# Nanobody replacements against a Halomonas tetratricopeptide repeat protein

The target is a Tetratrico peptide repeat group 5 domain-containing protein from Halomonas, possibly just one domain of it. The site is mostly helical and mixes hydrophobic and charged side chains. The binder is a 117-residue nanobody.

Target sequence: MRISRTRQTQPKSRKPENIHSDKDIEGILILLIYSGRHEKAEPLFAEARRLLPGVNEDQLNRVAHRFASQLKANGIAW

Starting nanobody: QVQLQESGGGLVQPGGSLRLSCAASGSVDNIVLYGWYRQAPGKQRELVAAITIIDVTYYADSVKGRFTISRDNAKNTVYLQMNSLKPEDTAVYYCTAGKRLEVGAYWGQGTQVTVSS

Predicted structure:
């Protein structure tokens, strides 16, 4: 008789892959702030998504929240 | 700290070309963006071109199609190829570098570009 404890689950690596690093997202956000083309956050983030194909939305939101005070300080309406 | 050194400026006739270089040294691992700004006499600085560490580029409308930004990661160097130069491109050109989680930038000393007959 074979005794097996095969309740082995694979690591939970089935989340959507983060194909962009936080550093990549930061560079894009800074680029868009410096361009001066966006006075409001929604159009800025819409453009960020276009420039980061396949970006994980939770990741983008997390990185963006770290910039929220800097966006306001640079005159971008939130 | 990051140090930026520009080179390649000079005097050129309209329709000519120049290639600017900017070598970065120091704490370069924190850089997420390189840019070129220019400032003509009596005008505010304007962003001319930028490139992220994933090679996403931005160009001001006034230079799109004529200028090309690129980088050589192995040399920590960014370039601005300027073709079809016009007198209105005359300015001091500044290399800039943006670092992680900060909107501020490191700035080079600038290099003069003069486009004149």
């Amino acid at each position: 008789m074979r005794i097996s404890r095969t309740r082995q689950t694979q690591p939970k690596s089935r989340k959507p892959e983060n194909i962009h690093s936080d550093k990549d997202i930061e560079g894009i956000l800074i680029l868009l702030i410096y361009s001066g083309r966006h006075e409001k956050a929604e159009p800025l983030f819409a453009e960020a998504r276009r420039l980061l194909p396949g970006v994980n939305e939770d990741q983008l939101n997390r990185v963006a929240h770290r910039f929220a005070s800097q966006l306001k300080a640079n005159g971008i309406a939130w | 700290q990051v140090q930026l050194q520009e080179s390649g400026g000079g005097l050129v006739q309209p329709g000519g070309s120049l290639r600017l270089s900017c070598a970065a040294s120091g704490s370069v691992d924190n850089i997420v963006l390189y840019g070129w700004y220019r400032q003509a006499p009596g005008k505010q600085r304007e962003l001319v071109a930028a490139i992220t560490i994933i090679d996403v580029t931005y160009y001001a409308d006034s230079v799109k199609g004529r200028f090309t930004i690129s980088r050589d990661n192995a040399k920590n160097t960014v370039y601005l190829q300027m073709n079809s130069l016009k007198p209105e491109d005359t300015a001091v050109y500044y290399c800039t570098a943006g670092k992680r989680l900060e909107v501020g930038a490191y700035w080079g000393q600038g290099t003069q570009v003069t486009v004149s007959s």

All structures and binding outcomes here come from computation, not experiment. Numbering is sequential along each chain, not an antibody scheme. Every replacement is in the binder, and each variant is compared with the reference, the best design so far.

## L to Y at position 101

In CDR3, L101 touches target E26, R66 and F67, and makes a backbone hydrogen bond to Q70. What does Y do here?

Prediction: The variant is far less likely to bind, by the model, and has no reliable placement on the target. The rigid ring may not fit leucine's space.

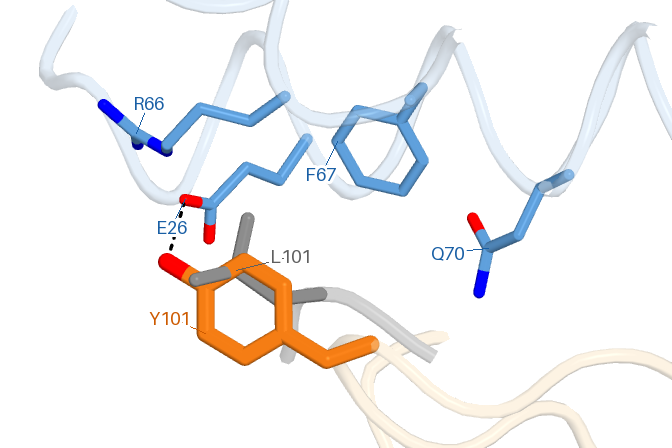
L to Y at position 101 near target E26, R66, F67 and Q70, with the old side chain gray, the new one orange and target residues blue. Here and below, any dashes link polar atoms that lie close in one sampled model; the text counts only contacts that most of the models share.

## V to K at position 103

V103, also in CDR3, rests against target Y34 and Q70, with a backbone hydrogen bond to Y34. How does K fare?

Prediction: Modelled binding is much weaker, and the docking becomes uncertain. A long, charged chain may be a poor substitute for a branched hydrophobic one.

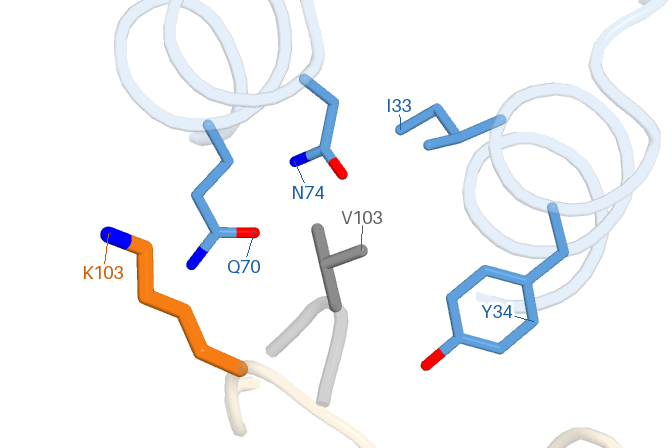
V to K at position 103, overlaid on the earlier pose near target Y34 and Q70.

## V to A at position 103

What if the same valine, beside target Y34 and Q70, shrinks to A?

Prediction: This is predicted to be very harmful, again leaving no dependable pose. Alanine probably offers too little bulk, so the starting design remains the reference.

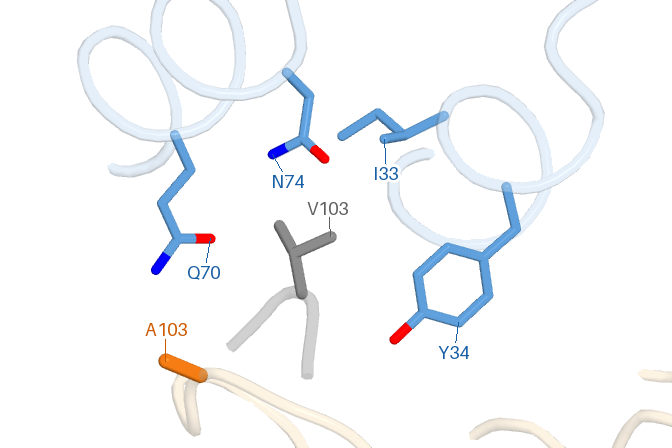
V to A at position 103, overlaid on the earlier pose near target Y34 and Q70.

## V to I at position 32 and R to Q at position 100

V32 in CDR1 touches target K23 and G27. R100 in CDR3 lies along target K23 and E26, forming a salt bridge with E26. What happens when they become I and Q?

Prediction: The pair is predicted to bind more weakly, with an uncertain pose, and is dropped. Crowding at 32 or the loss of charge at 100 could be responsible.

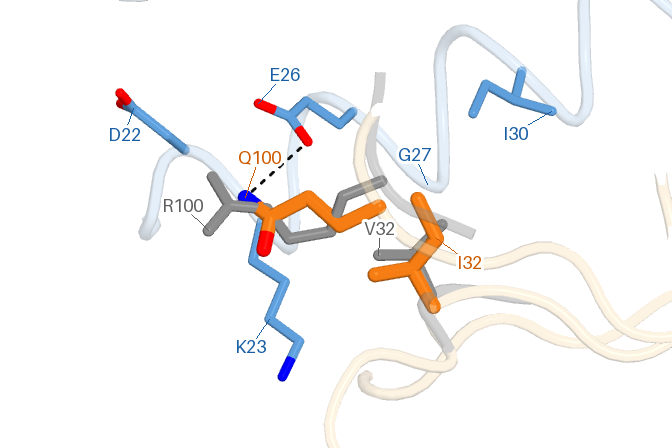
V to I at position 32 and R to Q at position 100, near target K23, E26 and G27.

## G to N at position 98

G98 in CDR3 makes no consistent contact with the target. What does N change?

Prediction: The variant is more likely to bind, by the model, and becomes the reference. N98 reaches target I30, and binder V103 gains contact with target N74. The side chain may fill a gap or steady the loop.

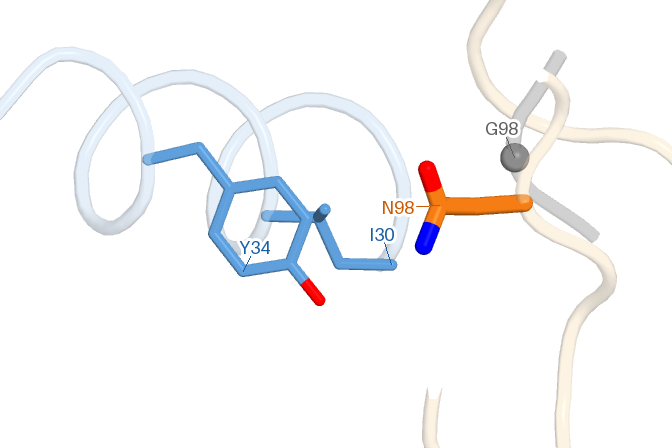
G to N at position 98, near target I30 and Y34.

## V to I at position 103

V103 now sits against target Q70 and N74. How does I, one carbon larger, compare?

Prediction: It is predicted to be helpful and is carried forward. I103 only grazes target Q70, so contacts do not explain the gain. Together with K and A, it suggests a preference for branched hydrophobic side chains.

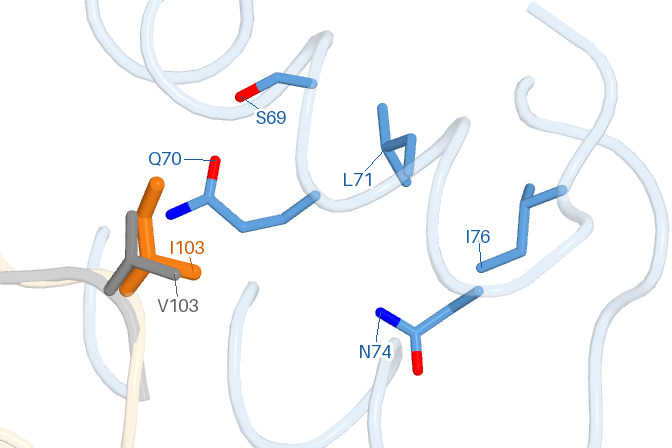
V to I at position 103, near target Q70 and N74.

## N to T at position 98

N98 leans on target I30. What is the effect of T?

Prediction: The replacement is predicted to be harmless but no improvement, so N stays. T98 also touches target I30, suggesting either small polar residue can serve. Elsewhere, binder L33 meets target Y34, and binder Y58 and Y59 engage target R37.

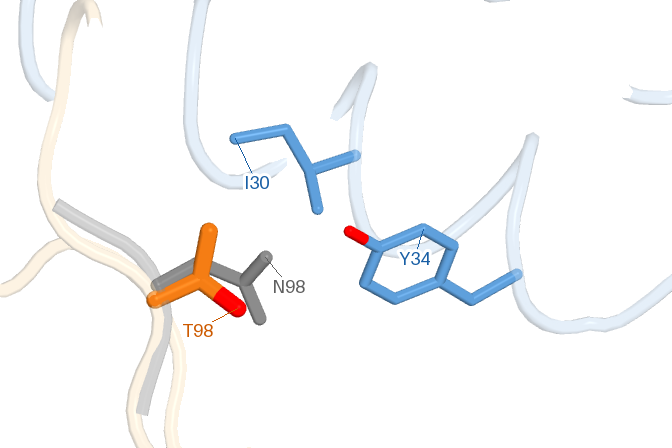
N to T at position 98, near target I30 and Y34.

## L to M at position 33

L33 in CDR1 nestles against target I30 and L31. How does the unbranched M behave there?

Prediction: The variant is predicted to bind far more weakly and is discarded. M33 touches the same residues, so contacts offer no explanation, though its flexibility may carry a cost.

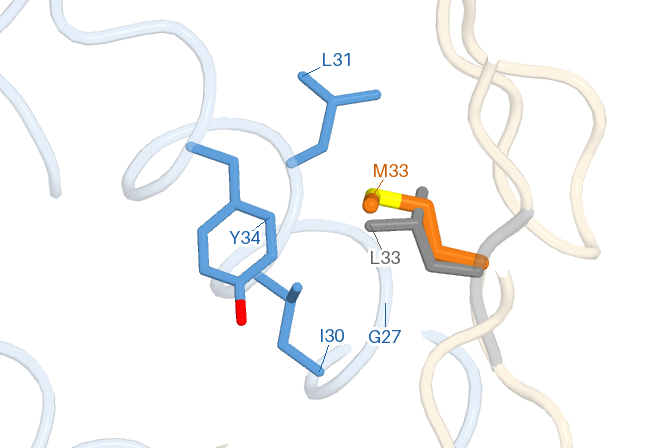
L to M at position 33, near target I30 and L31.

## L to F at position 33 and I to Y at position 53

L33 touches target I30 and L31, while I53 in CDR2 touches target K23. What follows when they become F and Y?

Prediction: By the model, binding is much less likely, and the reference stands. The pose shifts: F33 meets target L31, Y34 and S35, while Y53 touches target K23 and I30 and hydrogen-bonds to E26. Binder D29 and V32 lose their hold on target K23. The shift may cost more than it gains, but neither replacement can be singled out.

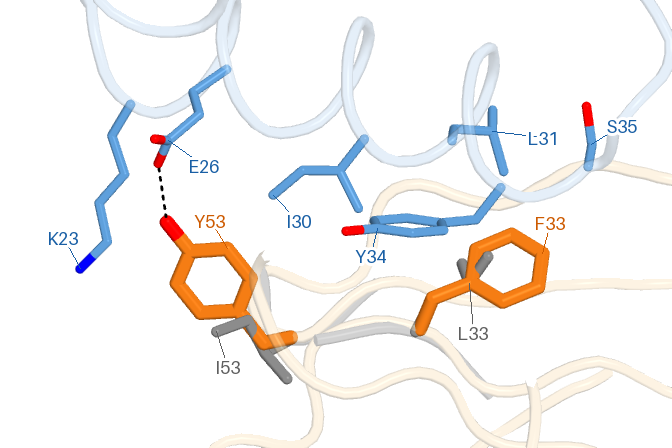
L to F at position 33 and I to Y at position 53, with the old binder overlaid on the new pose near target K23, E26, L31 and Y34.

## Y to D at position 58 and R to T at position 100

Y58 in CDR2 covers target L31 and S35. R100 touches target K23 and pairs with E26, but lies near the target's positive R66. How do D and T fare together?

Prediction: The variant is predicted to bind more tightly and becomes the reference. D58 still touches target L31 and forms a salt bridge with R37. T100 keeps target K23 and hydrogen-bonds to E26. Binder N30 and N98 gain hydrogen bonds to target K23 and Y34, respectively. Better charge matching is a plausible cause, though the two replacements are not separated.

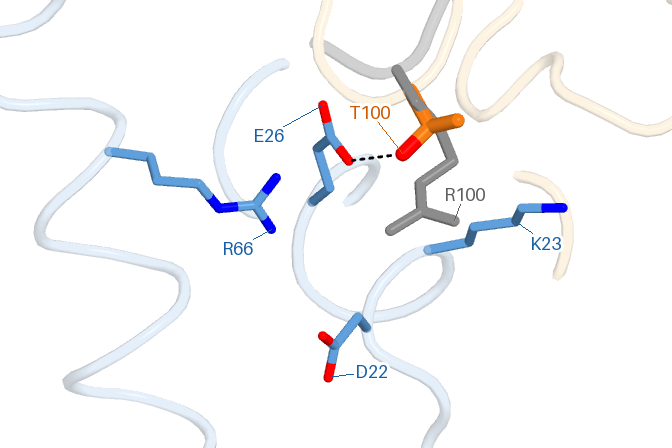
R to T at position 100, near target K23, E26 and R66.

## D to W at position 58

D58 touches target L31 and pairs with target R37. What does a large W ring do instead?

Prediction: It is predicted to be harmful, so D stays. W58 covers target L31 and S35 but cannot form the salt bridge, a loss that apparently outweighs the added surface.

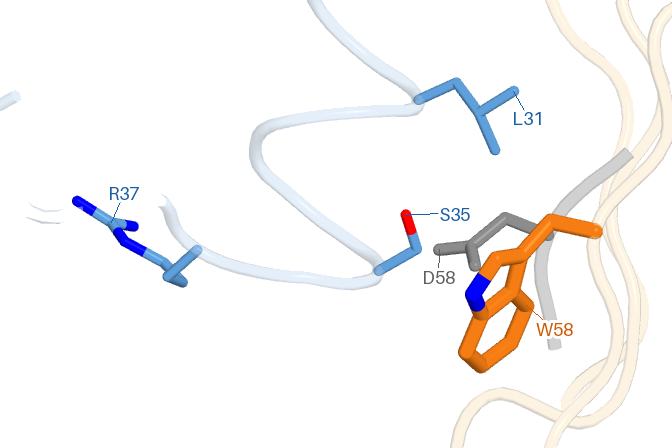
D to W at position 58, near target L31, S35 and R37.

## L to W at position 33

L33 now contacts target I30, L31 and Y34. What happens with W?

Prediction: Tighter binding is predicted, and this variant is the new reference. W33 has the same partners, and its broad, rigid ring may cover them more fully. Given the result with M, hydrophobicity alone seems insufficient.

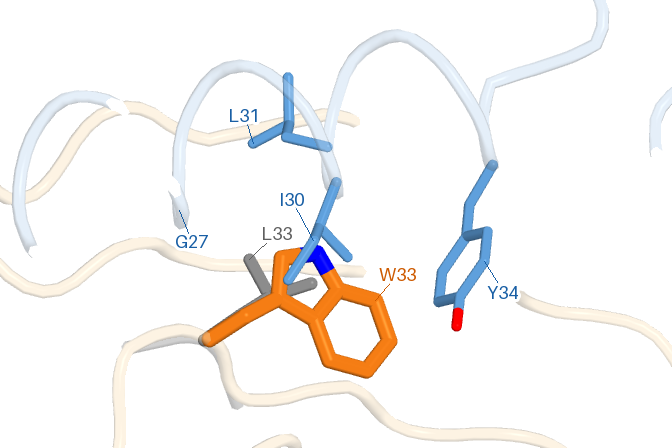
L to W at position 33, near target I30, L31 and Y34.

## A to S at position 50

A50 in CDR2 only brushes target L31. Does the hydroxyl of S matter?

Prediction: Modelled binding is essentially unchanged, and A is retained. S50 is just as marginal a contact, which probably explains the tolerance.

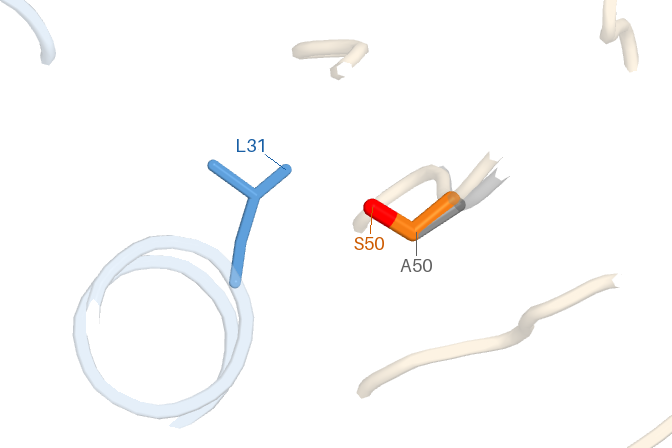
A to S at position 50, near target L31.

## D to W at position 58, alongside W33

D58 still touches target L31 and pairs with target R37. How does W perform in this newer reference?

Prediction: The variant is less likely to bind, by the model, so D remains. W58 touches target L31, S35 and R37, and binder Y59 and D61 gain a backbone hydrogen bond and a salt bridge to R37, respectively. These apparently cannot make up for the lost acid at 58.

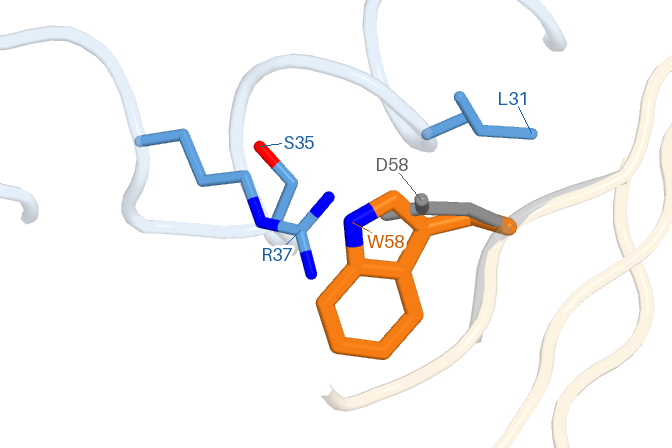
D to W at position 58, near target L31, S35 and R37.

## T to H at position 57

T57 in CDR2 makes only glancing contact with target L31. What does H bring?

Prediction: The replacement is predicted to be neutral and is not adopted. H57 hardly reaches target L31 either, so the position seems peripheral.

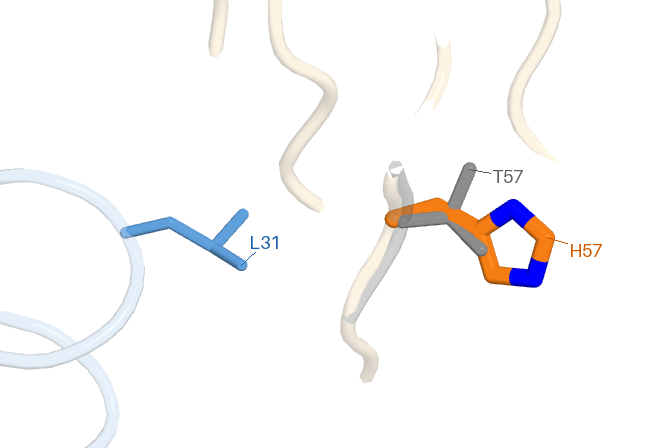
T to H at position 57, near target L31.

## T to S at position 52

T52 in CDR2 sits against target G27, I28 and L31. What happens with S, which lacks its methyl group?

Prediction: The variant is about as likely to bind, by the model, and T stays. S52 retains only target G27, but binder I53 gains target D24 and binder V56 gains target L31, perhaps compensating.

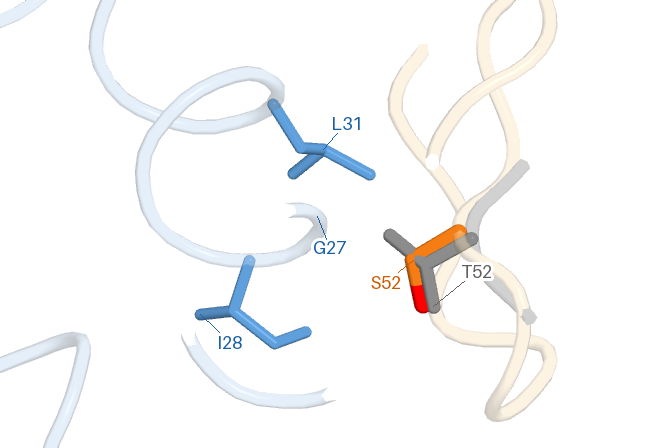
T to S at position 52, near target G27, I28 and L31.

## What this target wants from a binder

The best design carries W33, D58, N98, T100 and I103. It is predicted to bind far more tightly than the start, with a confidently modelled interface.

Final nanobody: QVQLQESGGGLVQPGGSLRLSCAASGSVDNIVWYGWYRQAPGKQRELVAAITIIDVTDYADSVKGRFTISRDNAKNTVYLQMNSLKPEDTAVYYCTANKTLEIGAYWGQGTQVTVSS

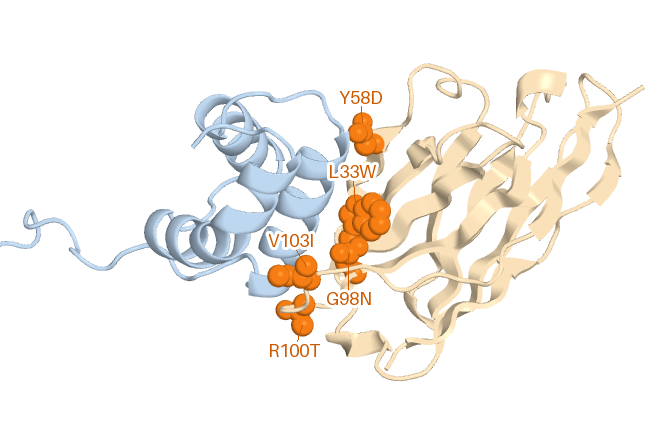
The whole final complex, with the target pale blue, the binder pale orange and side chains that differ from the start as orange spheres.

The predictions favor hydrophobic cover of the target's central helix: binder W33 over target I30, L31 and Y34, with binder I54 and V56 against target I28. Around this, they favor polar partners: binder D58 for target R37, binder T100 for target E26, and binder D29 and N30 for target K23. Binder position 98 suits a small polar side chain such as N or T, 101 suits L, and 103 suits a branched hydrophobic residue, preferably I. Positions 50, 52 and 57 tolerate the replacements tried.

The predictions disfavor M at 33, W at 58, Y at 101, and K or A at 103. F33 with Y53 and I32 with Q100 are disfavored as pairs, with their individual effects unknown.